Antibody substitutions at a charged helical face of a nuclear transport factor 2 family protein

This site posed a problem of mixed charge. On the target, a bacterial nuclear transport factor 2 family protein, acidic and basic side chains lay close together along helices and loops, with only small nonpolar patches between them. A charge placed on the antibody Fv to complement one residue could easily repel the next. All structures and binding effects described here were computational predictions, not measurements.

Target: MYKIITFLFVLMAFTVNLSAKPATNADLIKSNVIAMWAAVEKGDVEEYLKYVHDDYTVFGESDTYLQSGKDKERASYADYLMRAKNVRTFMHQPEFHIRGNTAWMTYYWTDSGTINGERFTSRGKSTRIFVKENGQWLCIHGHFTAVE

Starting Fv: VH: DVQLQESGPSLVKPSQTLSLTCSVTGDSVSFYGWSWIRKFPGNRLEYMGYVSSSGKTYYNPSLKSRISITRDTSKNQYYLDLNSVTTEDTATYYCANGNLEYWGQGTLVTVSA VL: DIVLTQSPATLSVTPGNSVSLSCRASQSIEDLLHWYQQKSHESPRLLIKYASERVSGIPSRFSGSGSGTDFTLSINSVETEDFGMYFCQQDMLDPLTFGGGTKLEIK

A model of the two together, with the target as the first chain:
Amino acid sequence: MYKIITFLFVLMAFTVNLSAKPATNADLIKSNVIAMWAAVEKGDVEEYLKYVHDDYTVFGESDTYLQSGKDKERASYADYLMRAKNVRTFMHQPEFHIRGNTAWMTYYWTDSGTINGERFTSRGKSTRIFVKENGQWLCIHGHFTAVE
Amino acid sequence: DVQLQESGPSLVKPSQTLSLTCSVTGDSVSFYGWSWIRKFPGNRLEYMGYVSSSGKTYYNPSLKSRISITRDTSKNQYYLDLNSVTTEDTATYYCANGNLEYWGQGTLVTVSA
Amino acid sequence: DIVLTQSPATLSVTPGNSVSLSCRASQSIEDLLHWYQQKSHESPRLLIKYASERVSGIPSRFSGSGSGTDFTLSINSVETEDFGMYFCQQDMLDPLTFGGGTKLEIK
Repeated sequence: MYKIITFLFVLMAFTVNLSAKPATNADLIKSNVIAMWAAVEKGDVEEYLKYVHDDYTVFGESDTYLQSGKDKERASYADYLMRAKNVRTFMHQPEFHIRGNTAWMTYYWTDSGTINGERFTSRGKSTRIFVKENGQWLCIHGHFTAVE
Repeated sequence: DVQLQESGPSLVKPSQTLSLTCSVTGDSVSFYGWSWIRKFPGNRLEYMGYVSSSGKTYYNPSLKSRISITRDTSKNQYYLDLNSVTTEDTATYYCANGNLEYWGQGTLVTVSA
Repeated sequence: DIVLTQSPATLSVTPGNSVSLSCRASQSIEDLLHWYQQKSHESPRLLIKYASERVSGIPSRFSGSGSGTDFTLSINSVETEDFGMYFCQQDMLDPLTFGGGTKLEIK
């Protein structure tokens, strides 16, 4: 099946030609966060955890205290996804700060879903910290703040 | 490869407590939520409740305070206790994971004097 | 509680023919409707989740459709291994509830 590949190729070639460089560390980190959210939206907790460092810690938007460990993160998302259905999350205005093998990013997010028959929508802001180990950027810390 | 297996008595007398065990292999009981479901004679299915990955419980209001779901993470098992049973509690009991994708084989429990 | 009403209660079909099974909810459950098959002496087997998403390993002759209150499980060209009970289940409100089932049997 031969399609209008020339149009797509021209657009892709123009974009690639302007950027003339491999994916940046910021591109890789953003891709990882998007993949993490895609996994959550599919209910795939183990796929989400592939991007999470063993030493992960988080201040979640509803947490009074710091949550520590990959196993606790697994349990937290399993509890959430047992209750929340049709979850969708969008990232806004990401900014990246790379310092060698350490990085942090800030962004705003909006999400929606259904819990026990009620639609929810929420928005917030987050900081995530990443470390690069064995060629891979892993999320080692998150801080989530809900915004009204 | 999650597998669930129910075990416990097949016969219980009225007014006693029905106690069942679900043994889980291929995953940790502490990582996910786990459910109990029963099927009455006549093919009616009833969701009984769950224990979440953090240890929180939900029980169907139809069972009120008669039901308890607990777990033992060191044995990788979770449990059903149903108090004060009557003949109307005769059913096949299933354990299953939280999203009801993987089910045990079921165990028939008869409540009879 | 959300009541799921399945119809017909029994459906007799000659293998090779196609059938549709109905599930109606007492209130909107969006797409939070799942379909199970249970053959004699077996545990329930999840076929379709979220009204229309076929579970990995389920034959393509099974399909689901609908949203809101009206849902359909379709079996295209029924095979002899398809006979048994079919249940719908809602995942919208606690407690989770099941339909009364449709028995699919050989005509």

Numbering is sequential along each chain. Antibody residues carry VH or VL, and residues without a chain label belong to the target. At the start, VH met the helical residues E46 and D71 to M82, while VL reached R83 and the loops around K85 and N116. Each variant was built on the running best and compared with it.

VL L93F replaced a CDR-L3 leucine that lay against N116. The variant was predicted to bind more tightly and became the running best. The phenylalanine rested on G117 instead. Glycine leaves its backbone exposed, which probably offered a good surface for a flat ring.

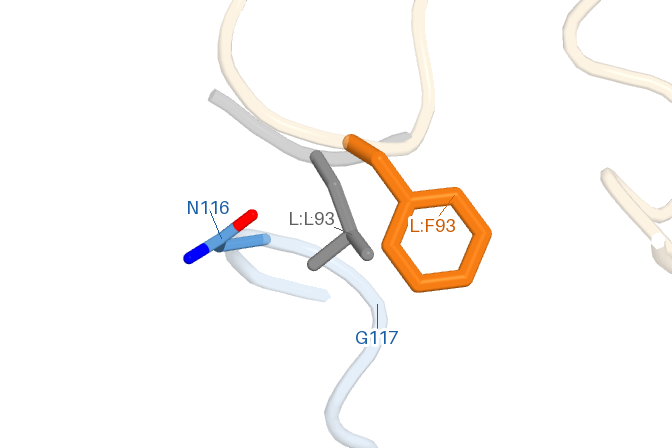
VL L93F beside target N116 and G117, with the old side chain in gray, the new one in orange and target residues in blue. Throughout, dashed lines are the polar contacts of just the one model drawn; a bond that most other predictions lack is treated as absent in the text.

VH S52D changed a CDR-H2 serine that only grazed D79 in the running best. The variant ranked about the same and was not kept. The aspartate sat against D79, bringing two negative charges together, and VH S54 lost its hydrogen bond to that residue. Meanwhile VH Y58 reached R83 and VL E30 gained a hydrogen bond to N86, so gains and losses may have cancelled.

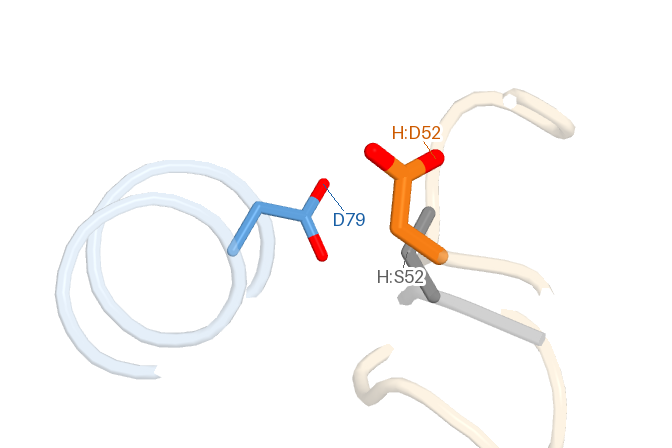
VH S52D next to target D79.

VH F31L/Y50R altered two aromatics: VH F31 in CDR-H1, which lay against D71 and R74, and VH Y50 in CDR-H2, which touched M82. The calculation strongly disfavored the pair. No reliable pose emerged, so new contacts could not be read. Losing two rings that covered the helix was a plausible cause, though the variant could not apportion the blame.

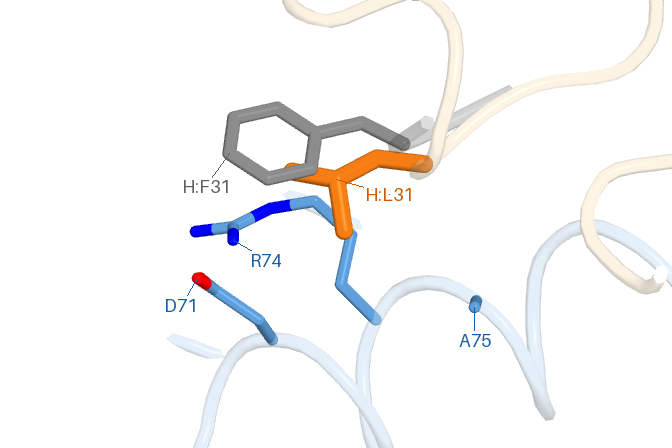
VH F31L near target D71, R74 and A75, with the variant laid onto the earlier design's pose.

VH S52D was then combined with VL D31N. The serine had skimmed D79, and the CDR-L1 aspartate had hydrogen-bonded to N86. This variant ranked better, and both substitutions were carried forward. VL N31 kept the bond to N86, and the other shifts matched those of VH S52D alone. The gain therefore pointed to VL D31N, at least alongside VH D52. The contacts did not explain it, although removing a charge next to VL E30 may have eased repulsion within the loop.

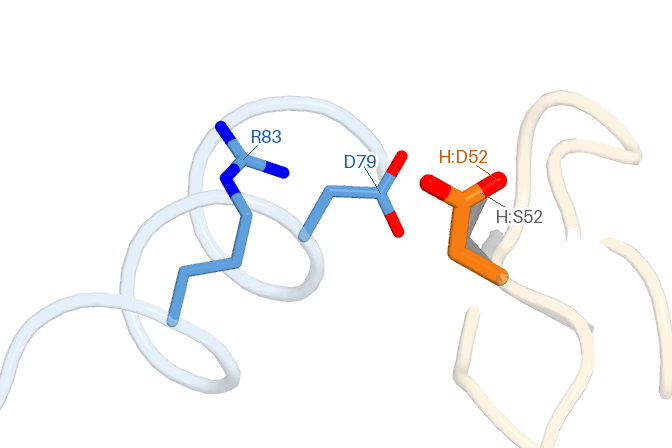
VH S52D, from the variant that also carried VL D31N, with target D79 and R83.

VL D94H replaced a CDR-L3 aspartate that touched N116 and hydrogen-bonded to it through the backbone. The result was expected to be a weaker binder. Histidine kept both contacts, leaving no obvious structural cause. VL D94 formed a salt bridge with R83 in some other models, including the starting one, so its charge may have mattered.

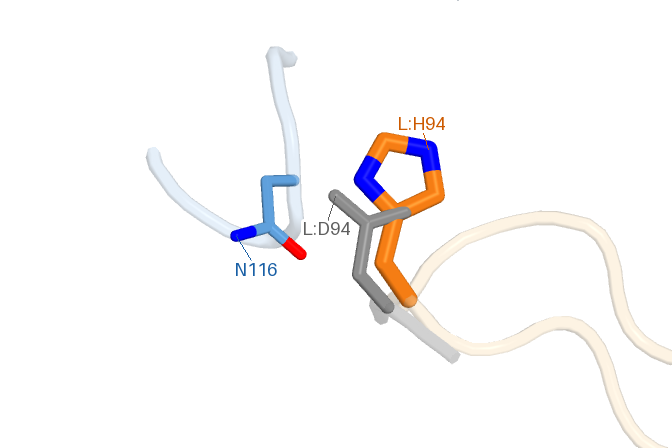
VL D94H beside target N116.

VH Y32R exchanged a CDR-H1 tyrosine that hydrogen-bonded to E46 and leaned on R74 and A78. The substitution was predicted to stabilize the complex and joined the running best. Arginine formed a salt bridge with E46, which apparently outweighed both the lost ring packing and the nearby positive charge of R74. VH Y50 also took over from VH Y58 in contacting R83.

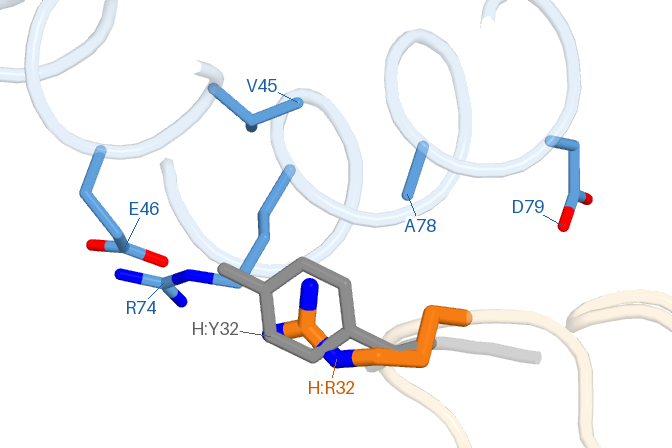
VH Y32R among target V45, E46, R74, A78 and D79.

VH F31G/S53E removed the ring over D71 and R74 and replaced a CDR-H2 serine that touched A75 and hydrogen-bonded to D79 through both backbone and side chain. The variant ranked far worse, and its binding pose was uncertain. Glycine would leave the ring's surface uncovered, and glutamate would crowd another acid toward D79. Either could have been responsible.

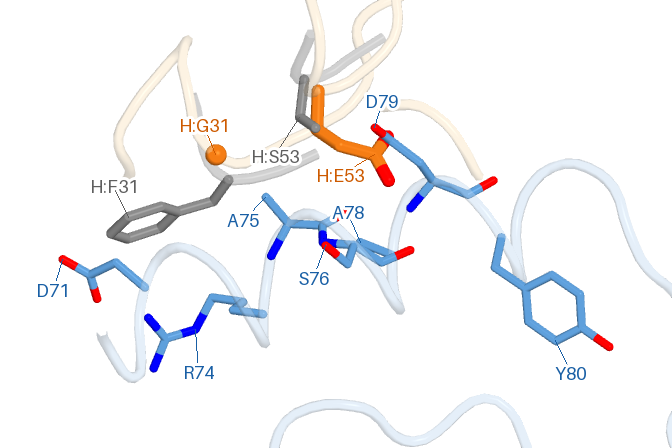
VH F31G/S53E laid onto the earlier design's pose, near target D71, R74, A75, A78 and D79.

VH F31I put a branched aliphatic side chain in place of the ring on D71 and R74. It was predicted to bind more weakly. Isoleucine still touched R74 but no longer D71, suggesting that it covered this part of the helix less well. The R83 contact also passed from VH Y50 back to VH Y58.

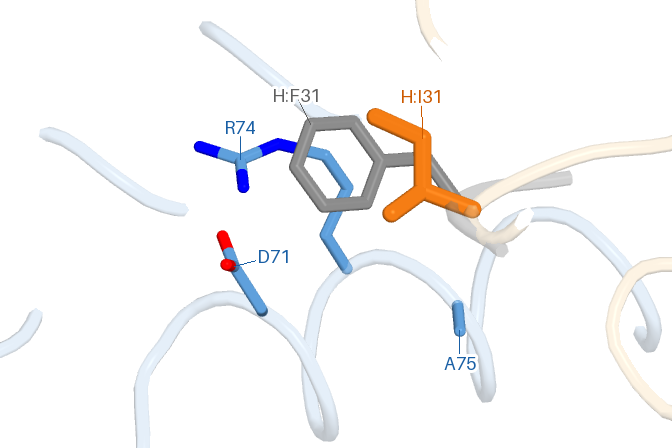
VH F31I facing target D71, R74 and A75.

VH F31L, this time alone, replaced the same ring against D71 and R74. The calculation disfavored it. Leucine reached both residues, with the same exchange of tyrosines at R83. Simply touching D71 and R74 thus seemed insufficient, and a broad aromatic face probably suited the arginine better. The penalty was smaller than for VH F31L/Y50R, hinting that VH Y50R had added to that loss, although the backgrounds differed.

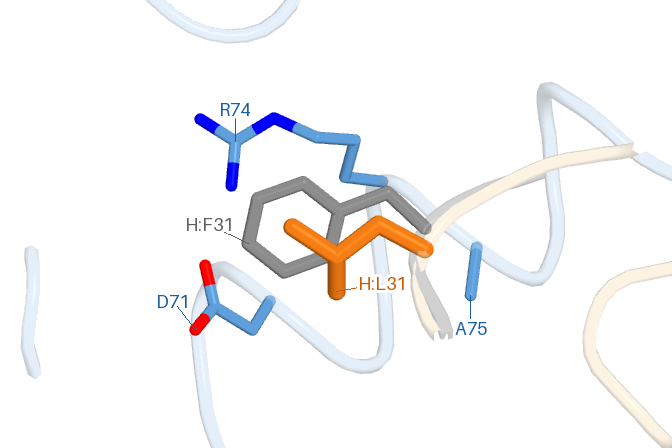
VH F31L facing target D71, R74 and A75.

VH F31Y/R32L added a hydroxyl to the ring on D71 and R74 and replaced the arginine paired with E46. Together they were predicted to destabilize the complex. VH Y31 kept the packing and gained a hydrogen bond to D71, while VH L32 merely brushed A78, and R83 again switched to VH Y58. The missing salt bridge was the likelier cause, but the tyrosine's own effect was not isolated.

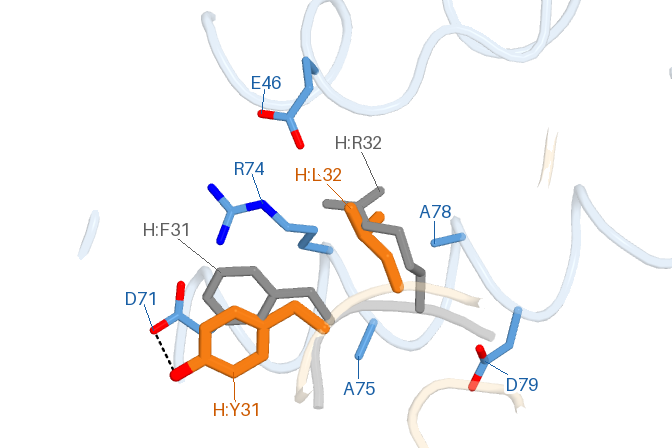
VH F31Y/R32L with target E46, D71, R74, A75, A78 and D79.

VH F31H/D52R changed the phenylalanine on D71 and R74 along with the aspartate lying against D79. This variant was expected to be a much weaker binder. Histidine touched only R74. VH R52 lay against D79 and hydrogen-bonded to its backbone without forming a salt bridge. VH S53 and VH S54 gained hydrogen bonds to A75 and D79, respectively, but VH R32 lost its salt bridge with E46. Disruption of CDR-H1 plausibly outweighed the gains in CDR-H2, with neither substitution singled out.

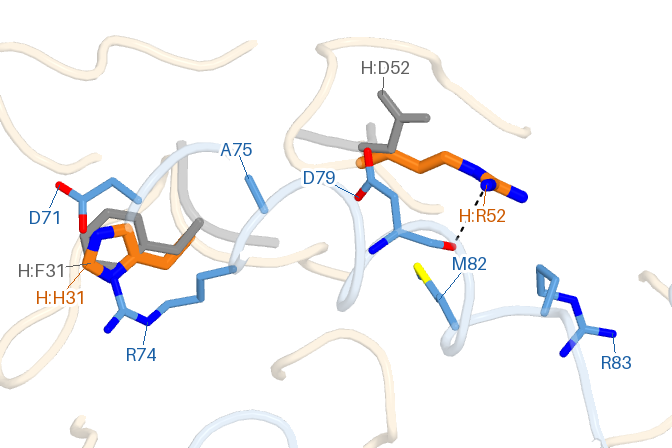
VH F31H/D52R with target D71, R74, A75, D79, M82 and R83.

VH D52K/VL D91Q reversed the charge beside D79 and neutralized a CDR-L3 aspartate that formed a salt bridge with K85. The pair ranked worse. VH K52 touched D79 and R83 without making an ion pair, and VH S53 and VH S54 gained the same hydrogen bonds as with VH R52. VL Q91 stayed against K85, but the salt bridge was gone. That loss may have been decisive, though a lysine near R83 could also have carried a cost.

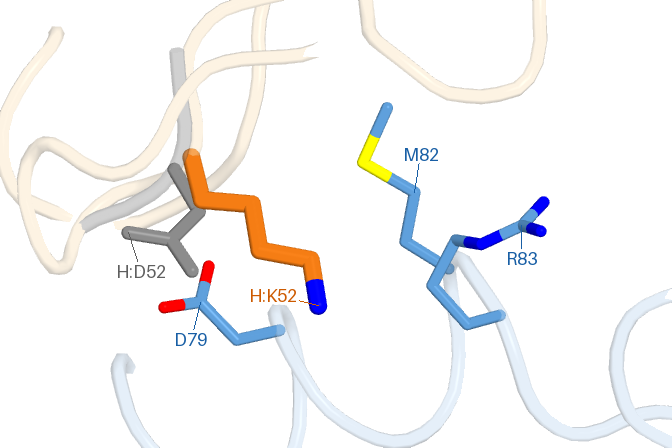
VH D52K, from the variant that also carried VL D91Q, with target D79, M82 and R83.

VH S53P replaced the serine that rested on A75 and made two hydrogen bonds to D79. It was predicted to destabilize the complex severely, and no dependable pose was found. Proline has neither a hydroxyl nor a backbone NH, so it could donate neither bond, and its ring may also have distorted the loop.

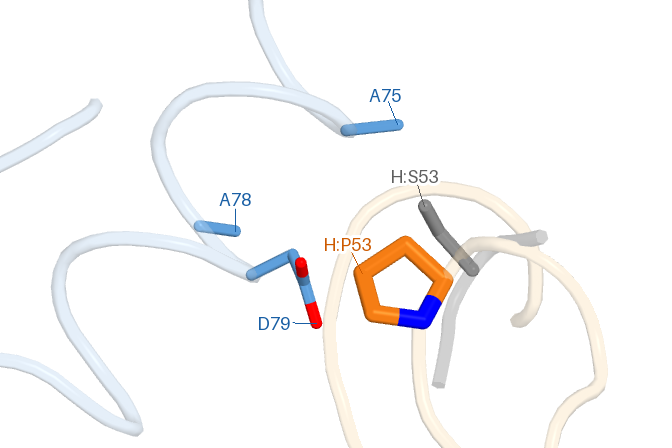
VH S53P near target A75, A78 and D79.

VH F31D substituted an acid for the ring spanning D71 and R74. Binding was predicted to be weaker. The aspartate touched R74 without forming a salt bridge and came close to the like charge of D71. A new salt bridge between VL E30 and R119 apparently did not make up for that repulsion and the lost ring.

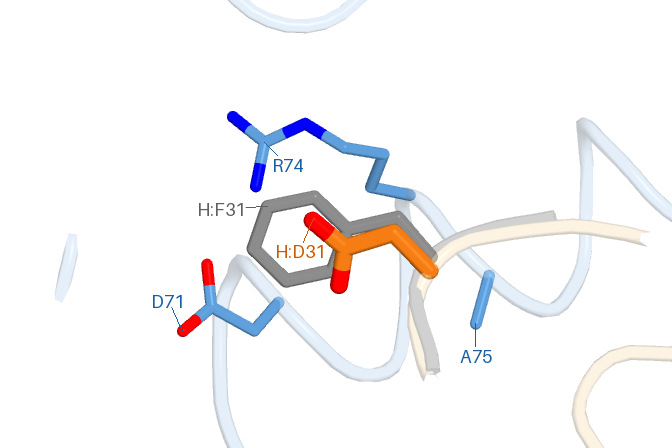
VH F31D facing target D71, R74 and A75.

VH S30Y enlarged a CDR-H1 serine that made only glancing contact with A75. The calculation disfavored the change. The tyrosine lay against D71, and R83 contacted VH Y58 in place of VH Y50. These contacts gave no clear explanation, although shielding a carboxylate without a hydrogen bond may have been costly.

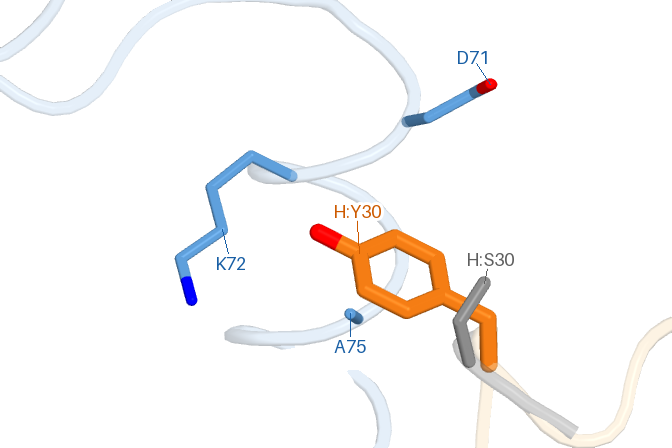
VH S30Y near target D71, K72 and A75.

The best design overall carried VH Y32R/S52D and VL D31N/L93F. It ranked far better than the starting Fv, and its interface was predicted with confidence.

Final Fv: VH: DVQLQESGPSLVKPSQTLSLTCSVTGDSVSFRGWSWIRKFPGNRLEYMGYVDSSGKTYYNPSLKSRISITRDTSKNQYYLDLNSVTTEDTATYYCANGNLEYWGQGTLVTVSA VL: DIVLTQSPATLSVTPGNSVSLSCRASQSIENLLHWYQQKSHESPRLLIKYASERVSGIPSRFSGSGSGTDFTLSINSVETEDFGMYFCQQDMFDPLTFGGGTKLEIK

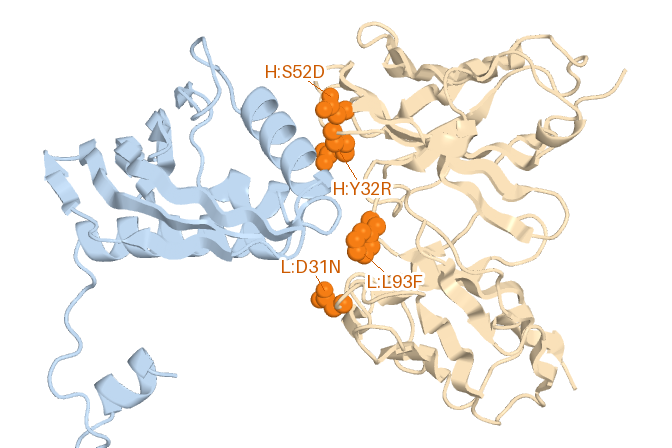
The final complex, with the target in pale blue, the Fv in pale orange and side chains that differ from the start as orange spheres.

On the helical face, the predictions favored phenylalanine at VH 31 over D71 and R74, arginine at VH 32 to pair with E46, and serine at VH 53 to hydrogen-bond to D79. Tyrosine at VH 50 covered M82 and R83, though it was never varied alone. Aspartate at VH 52 was tolerated, with no benefit by itself. Toward the loops, they favored an aromatic ring at VL 93 on G117, a neutral amide at VL 31 beside N86 (tested only with VH D52), and aspartate at VL 94 near R83 and N116. Aspartate at VL 91, paired with K85, also seemed worth keeping.

The calculations argued against aliphatic or acidic side chains at VH 31, proline at VH 53, tyrosine at VH 30 and histidine at VL 94. Both variants with a basic residue at VH 52 ranked worse, though each carried another substitution. Whenever the salt bridge to E46 or K85 was lost, new hydrogen bonds elsewhere did not restore the predicted binding.